Client: The target is acylphosphatase from Geotalea uraniireducens: MKIRAMVTVKGMVQGVNFRRYTQQTAMRFNVSGWVKNLPNGSVAGCFEGEENDVAALIDWCRQGPGSARVSGVEVERGEFTGEFDDFHIAY

The starting antibody Fv, with heavy (HC) and light (LC) chains each numbered sequentially, is: VH: QVQLQQSGPRLVRPSQTLSLTCAISGDSITNSSAIWSWIRQSPSRGLEWLGRTLFYLRWRNDYAVSVKSRITVNPDTSRNQFTLQLNSVTPEDTALYYCAREDLRNPENFIWGQGTLVTVSS VL: QSALTQPASVSGSPGQSITISCTGTSSDVSRLNAVSWYQQHPDKAPKVLLYEDSERASGVSSRFSGSKSGNTASLTISGLQAEDQADYHCSSWVSNRGWVFGGGTKLTVL

Backbone model:
């Protein structure tokens, strides 16, 4: 079953290549969508794919790259749209 | 101290299957931070990434487009090792084959096996 | 024919600085992803020098530095030493190709 998840990653997560590692990991997990920095210091994302693959990417985000310090991950589930054909860094 | 020990034949005939094994010591093949990879090197094409396997909540495989129709990378948890199978080989597959451990969170942590020179010829 | 182009060879004298380029195709220009650099001495496996364009791996001399502008990444070696004579490879993720290495650059120290 394919799903959509809107994700907000909180903590010391900007300036540590969080978005680039999320993009690489998303490709390895067959997840499409995007990730971007928010003005408040968080990282936001939209993840689409098979439920277990999206869950794996969300799980990975709870720790992130070795240089990050994640304090929390908020997830809002939505309906799969199929609008993405890759995973990109948004601005 | 993670170490990778390669084994397998050094001569393979055209149209046959090349099979190589990479044994892991000092880490587990199910380590969720580890990516287990095969890379080859030839004078004409340099380094080529071939394929990867990793265990993150489930087994996941990823293969280079150029070999995707011919390649399988298989984990073996009971022996703590992983294999490369490359079907229907030609002399163009002659190369020095490496297995490697990459890290899902820390890209500087990159460990290579000793290399196995495989010649594909009649 | 790699999706990442490096010069086949470069040379320099001890004490000089040299730069090795790694350039993506024009279809990949707007998003050359994070670049890693590897050093490979004869008969040895490659080792990581730089990752994420410019971050030095643990134990790597500050003589090695990296940068990226547009679709071109650069490895600069300052204060060139005889032991720097080696092959140098870049790698990145390239759209529609996946993870790739550049063609490699042979550095000769004269």
């Amino acid at each position: 079953m394919k799903i959509r998840a809107m994700v907000t990653v909180k903590g010391m997560v900007q300036g540590v290549n969080f978005r680039r590692y999320t993009q690489q990991t998303a490709m390895r997990f067959n997840v499409s969508g995007w990730v971007k920095n928010l003005p408040n210091g968080s990282v936001a994302g939209c993840f689409e794919g098979e439920e277990n693959d999206v869950a794996a990417l969300i799980d990975w985000c709870r720790q992130g790259p070795g240089s990050a310090r994640v304090s929390g991950v908020e997830v809002e589930r939505g309906e799969f749209t199929g609008e993405f054909d890759d995973f990109h860094i948004a601005y | 101290q993670v170490q990778l020990q390669q084994s397998g034949p050094r001569l393979v005939r055209p149209s046959q299957t090349l099979s190589l094994t990479c044994a892991i010591s000092g880490d587990s093949i199910t380590n969720s931070s580890a990516i287990w990879s095969w890379i080859r090197q030839s004078p004409s094409r340099g380094l080529e990434w071939l394929g990867r396997t990793l265990f993150y909540l489930r087994w996941r495989n990823d293969y280079a487009v150029s070999v995707k129709s011919r390649i399988t990378v298989n984990p073996d948890t009971s022996r703590n090792q992983f294999t490369l199978q490359l079907n229907s080989v030609t002399p163009e597959d002659t190369a020095l084959y490496y297995c490697a451990r990459e890290d899902l969170r820390n890209p500087e942590n990159f460990i290579w096996g000793q290399g196995t020179l495989v010649t594909v010829s009649s | 024919q790699s999706a990442l182009t490096q010069p086949a060879s470069v040379s320099g004298s001890p004490g000089q600085s040299i730069t090795i380029s790694c350039t993506g195709t024009s279809s990949d220009v707007s998003r050359l992803n994070a670049v890693s650099w590897y050093q490979q001495h004869p008969d040895k496996a490659p080792k990581v020098l730089l990752y994420e364009d410019s971050e030095r791996a643990s134990g790597v001399s500050s003589r090695f530095s990296g940068s990226k502008s547009g679709n071109t990444a650069s490895l600069t070696i300052s204060g060139l030493q005889a032991e720097d004579q080696a092959d140098y490879h870049c790698s990145s993720w390239v759209s529609n190709r996946g993870w790739v290495f550049g063609g490699g650059t042979k550095l000769t120290v004269l």

Consultant: Every structure and change in binding here comes from prediction, not measurement.

Client: The first trial changes HC arginine 52 to tyrosine, arginine 60 to isoleucine and arginine 105 to histidine. HC Arg52 sits near target Arg28, HC Arg60 meets target Phe29 and Asp53, and HC Arg105 contacts target Trp60 and Gln63 through Gly66. Does this help or hurt?

Consultant: It probably hurts predicted binding, so the start remains the working design. HC Tyr52 hydrogen-bonds to target Arg28's backbone, but HC Ile60 loses the salt bridge to target Asp53, and HC His105 misses target Pro65. No single replacement can be blamed.

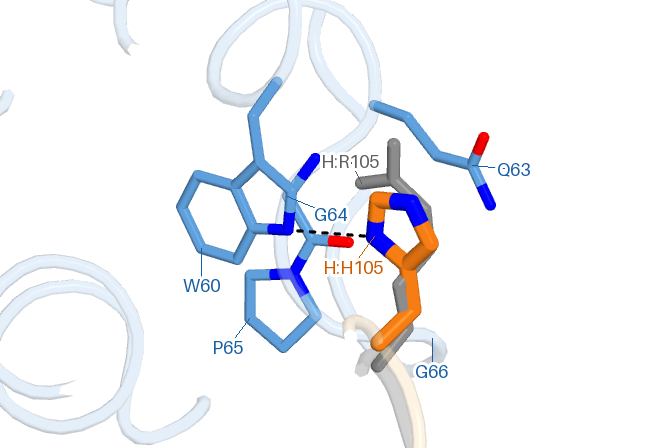
HC arginine 105 to histidine, old side chain gray and new orange, with target Trp60 and Gln63 through Gly66 in blue. In every panel, a dashed line is a polar contact in that particular model; some don't hold up in repeat predictions, and the text doesn't count them.

Client: Next come HC proline 107 to phenylalanine, LC glutamate 55 to aspartate and LC asparagine 96 to arginine. Only the proline steadily touches the target, at Tyr21. Is affinity better?

Consultant: Yes, predicted affinity is better, and all three carry forward. HC Phe107 lies against target Tyr21 and Gln24, LC Asp55 forms a salt bridge with target Arg20, and LC Arg96 finds no lasting partner. Aromatic packing and charge pairing may both contribute.

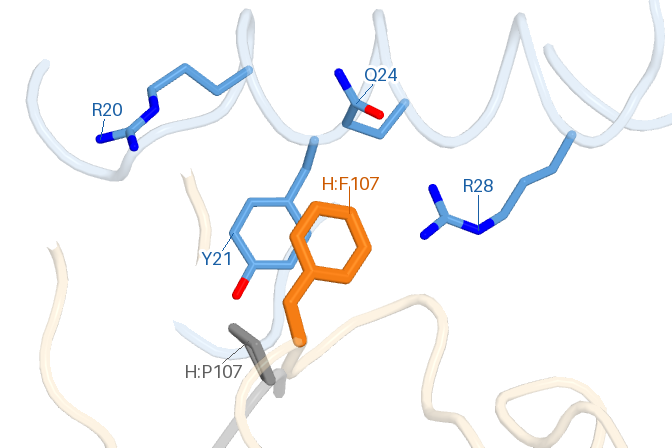
HC proline 107 to phenylalanine, with target Tyr21 and Gln24.

Client: What is your verdict on LC asparagine 33 to serine, in CDR-L1? The asparagine rests against target Met27.

Consultant: A help to modelled binding, and it is kept. LC Ser33 hydrogen-bonds to target Gln24. Asparagine can make such bonds too, so the reason is uncertain.

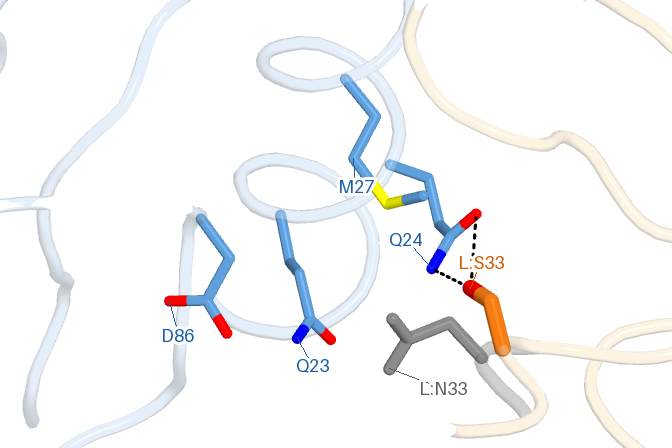
LC asparagine 33 to serine, with target Gln24 and Met27.

Client: Take LC arginine 31 to lysine, serine 33 to asparagine and tryptophan 93 to tyrosine. The first pairs with target Asp86, the second bonds to Gln24, and the third covers Met27 and Arg28. Would switching improve the working design?

Consultant: No, it is predicted to be a lateral change, and is dropped. LC Lys31 loses the salt bridge, LC Asn33 still bonds to target Gln24, and LC Tyr93 keeps the packing without the hydrogen bond to target Met27's backbone.

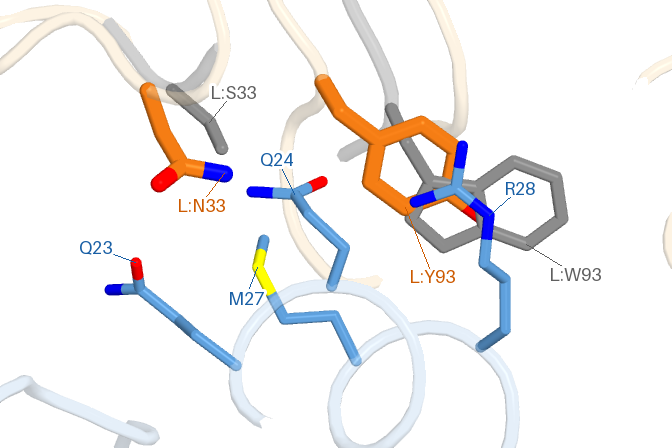
LC tryptophan 93 to tyrosine and serine 33 to asparagine, with target Gln24, Met27 and Arg28.

Client: Will LC arginine 31 to lysine alone, opposite target Asp86, bind worse?

Consultant: No, about equally in the prediction, and arginine stays. Lysine makes no steady contact, suggesting this salt bridge contributes little.

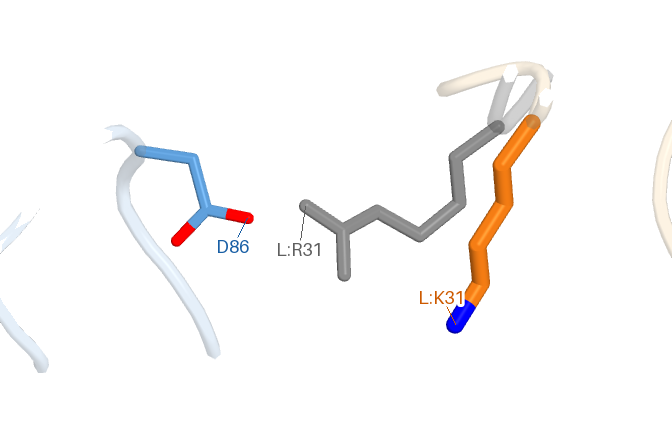
LC arginine 31 to lysine, with target Asp86.

Client: Does HC arginine 105 to valine help or hurt? This CDR-H3 arginine hydrogen-bonds to the target backbone at Trp60, Gly64 and Gly66, and lies along Trp60, Gln63 and Pro65.

Consultant: It hurts predicted binding severely, so arginine stays. The antibody can no longer be placed reliably on the target. Short, branched valine presumably lacks the reach and hydrogen-bond donors for this helix end and loop.

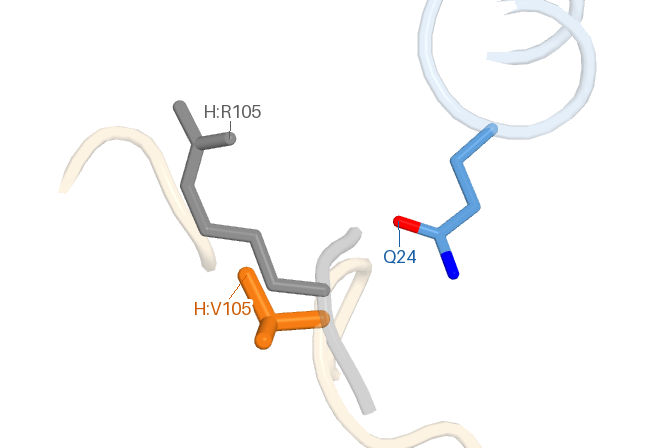
HC arginine 105 to valine, with the old binder overlaid on the new pose and target Gln24 drawn.

Client: Consider HC leucine 57 to lysine, LC tyrosine 51 to leucine and LC arginine 96 to threonine. HC Leu57 covers target Ala55, Ala56 and Asp59, while the others graze target Tyr21 and Asn30, respectively. Does affinity rise?

Consultant: No, computed affinity is about equal, and none is kept. HC Lys57 pairs with target Asp59, neither LC replacement holds a contact, and HC Glu102 loses its salt bridge to target Arg28. Gains and losses may cancel.

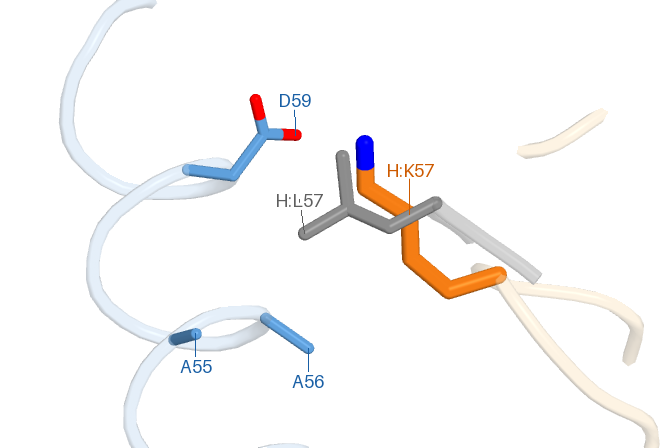
HC leucine 57 to lysine, with target Ala55, Ala56 and Asp59.

Client: Your verdict on HC leucine 54 to valine, where CDR-H2 leans on target Phe29?

Consultant: Neither help nor hindrance is predicted, and leucine stays. The shorter valine only brushes that ring, so this contact seems dispensable.

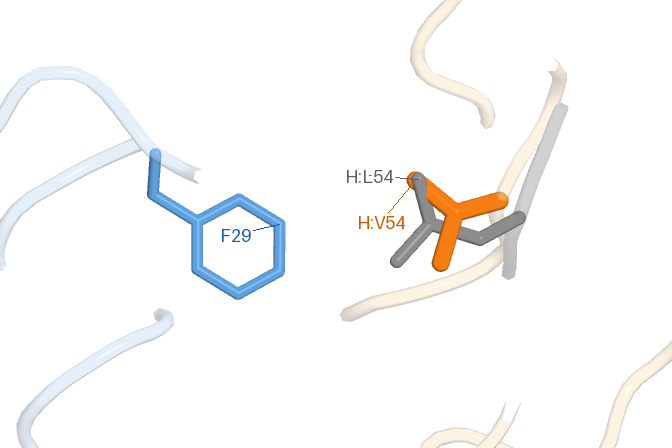
HC leucine 54 to valine, with target Phe29.

Client: Would HC tryptophan 59 to glutamine, LC serine 30 to glycine and LC tryptophan 93 to tyrosine be an improvement? Only LC Trp93 has steady target contacts, with Met27 and Arg28.

Consultant: Yes, a slight predicted improvement, and all three join the working design. LC Tyr93 keeps both partners, while the other two remain out of contact. HC Leu104 gains packing against target Arg28 and Phe29, and LC Leu32 against target Asp86. The loops may settle differently, but the credit cannot be divided.

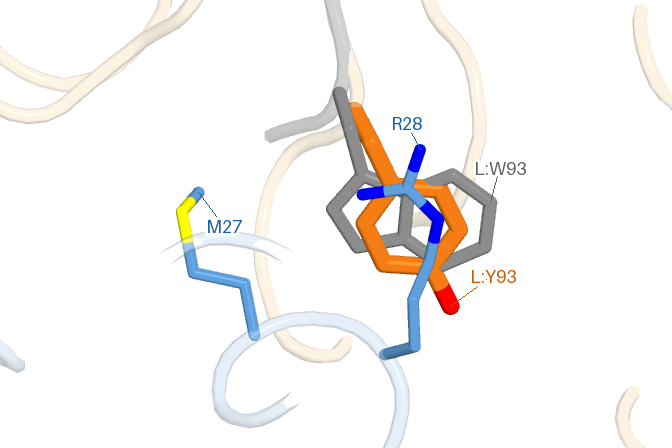
LC tryptophan 93 to tyrosine, with target Met27 and Arg28.

Client: Now HC asparagine 106 to glutamine, LC tyrosine 93 to tryptophan and LC arginine 96 to glycine. The first skims target Tyr21 and Gly66, the second meets Met27 and Arg28, and the third Asn30. Help or hurt?

Consultant: They hurt greatly in the prediction and are discarded. HC Gln106 grazes only target Tyr21, LC Trp93 retains only target Arg28, and LC Gly96 hardly reaches target Asn30. HC Ile35 and Leu104 also lose their packing against target Arg28, suggesting a wider disturbance.

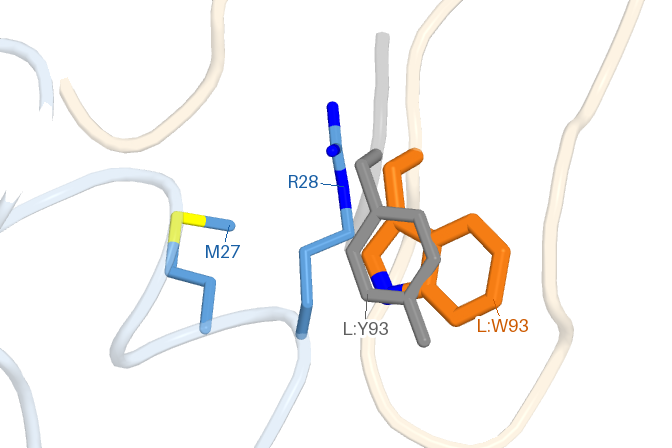
LC tyrosine 93 to tryptophan, with target Met27 and Arg28.

Client: Does HC arginine 60 to aspartate give better affinity? The arginine forms a salt bridge with target Asp53.

Consultant: No, expected affinity is about equal, and arginine stays. Two negative charges now sit close together. Water may screen them, or new contacts, such as HC Tyr56's hydrogen bond to target Asp59, may compensate.

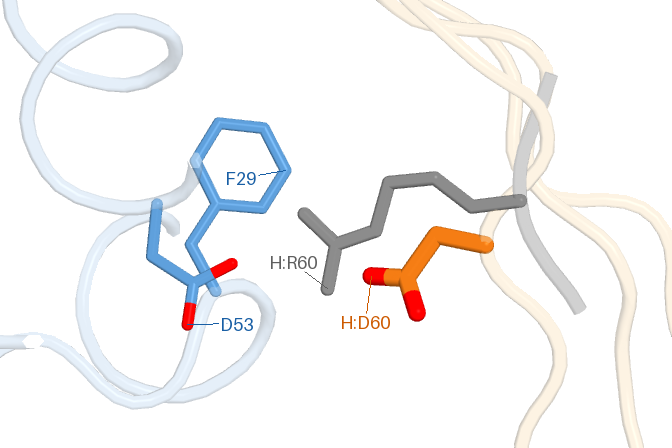
HC arginine 60 to aspartate, with target Phe29 and Asp53.

Client: What about LC arginine 96 to glycine alone? The arginine rests on target Asn30 and bonds to it through the backbone.

Consultant: Neither help nor hindrance to computed binding, so arginine remains. Glycine keeps the backbone bond, which needs no side chain. The earlier large loss therefore probably involves HC Gln106 or the combination, since LC Trp93 is tolerated in previous designs.

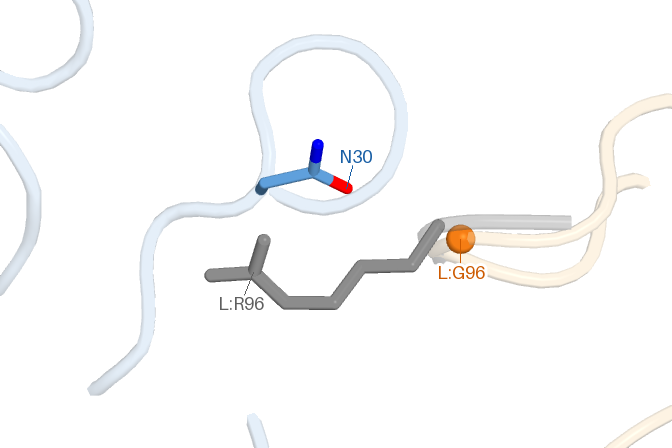
LC arginine 96 to glycine, with target Asn30.

Client: Would LC serine 95 to methionine, where CDR-L3 touches target Met27, improve the working design?

Consultant: No, it is a slight predicted setback and is dropped. Methionine also reaches target Asn30 and Asp86, but HC Arg105 loses a hydrogen bond to target Gln63, and LC Ala34 leaves target Gln24. The added bulk may shift the antibody.

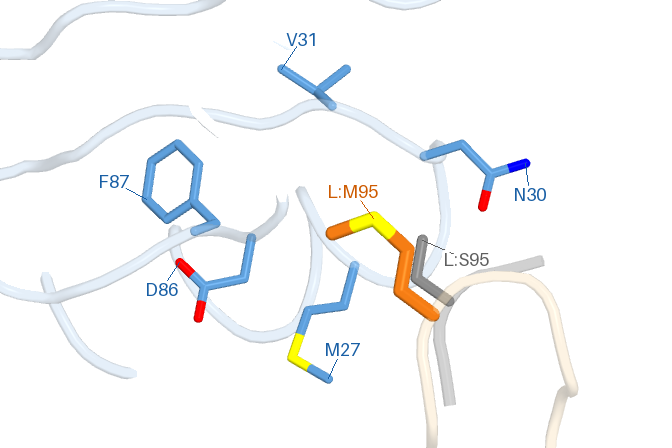
LC serine 95 to methionine, with target Met27, Asn30 and Asp86.

Client: Will LC leucine 32 to methionine bind worse? The leucine lies against target Asp86, and its backbone bonds to target Gln23.

Consultant: Yes, modelled binding is worse, so leucine stays. The backbone bond moves to target Gln24 and the Asp86 contact disappears. HC Arg105 and LC Ala34 suffer the same losses as in the previous trial. Branched leucine perhaps seats CDR-L1 better than flexible methionine.

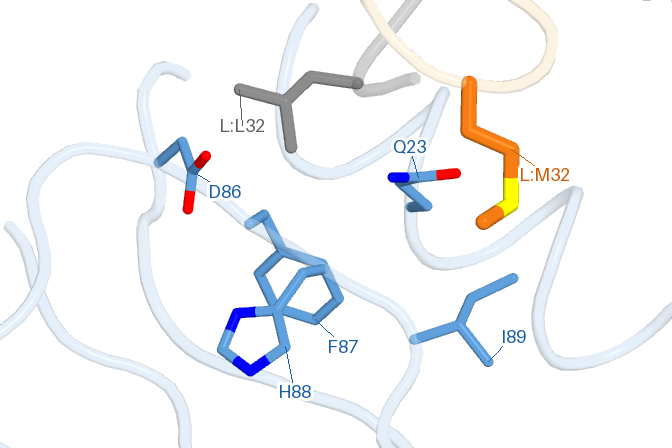
LC leucine 32 to methionine, with target Gln23, Asp86 and His88.

Client: Does LC serine 33 to asparagine help or hurt? The serine now only brushes target Gln24 and Met27.

Consultant: Neither, by prediction, and serine stays. Asparagine touches both just as lightly, so serine's earlier advantage may depend on its surroundings.

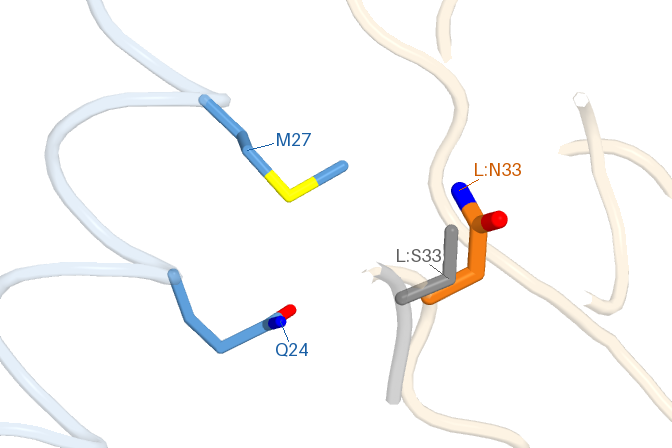
LC serine 33 to asparagine, with target Gln24 and Met27.

Client: Which design is best overall?

Consultant: The ninth trial's, predicted to bind far better than the start: VH: QVQLQQSGPRLVRPSQTLSLTCAISGDSITNSSAIWSWIRQSPSRGLEWLGRTLFYLRQRNDYAVSVKSRITVNPDTSRNQFTLQLNSVTPEDTALYYCAREDLRNFENFIWGQGTLVTVSS VL: QSALTQPASVSGSPGQSITISCTGTSSDVGRLSAVSWYQQHPDKAPKVLLYEDSDRASGVSSRFSGSKSGNTASLTISGLQAEDQADYHCSSYVSRRGWVFGGGTKLTVL

It carries HC Gln59 and Phe107, plus LC Gly30, Ser33, Asp55, Tyr93 and Arg96.

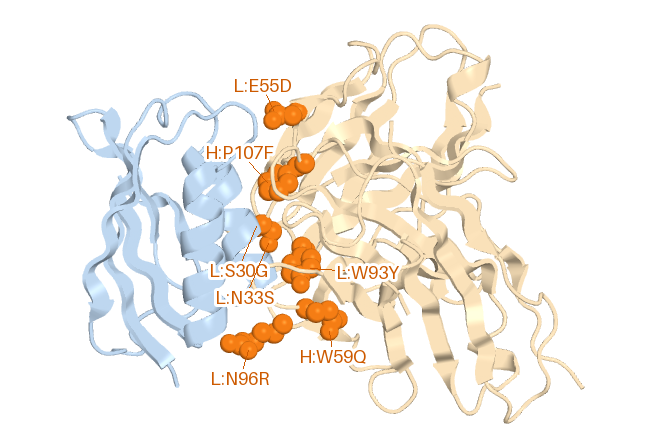
The final complex, target pale blue and binder pale orange, with side chains that differ from the start as orange spheres.

Client: What does this target want from a binder?

Consultant: The predictions most clearly favor a long hydrogen-bond donor, arginine, at HC 105, against target Trp60 and Gln63 through Gly66. Nearby, aromatic HC Tyr56 and aliphatic Leu104 cover target Phe29, though neither is varied. Phenylalanine at HC 107 against target Tyr21 and aspartate at LC 55 opposite target Arg20 are favored as part of a group. So, individually, are leucine at LC 32 and, slightly, small serine at LC 95, while LC 93 can present tyrosine or tryptophan to target Met27 and Arg28.

The salt bridges from HC 60 and LC 31 appear optional. The predictions disfavor valine at HC 105 and methionine at LC 32 or 95, and suggest caution with glutamine at HC 106.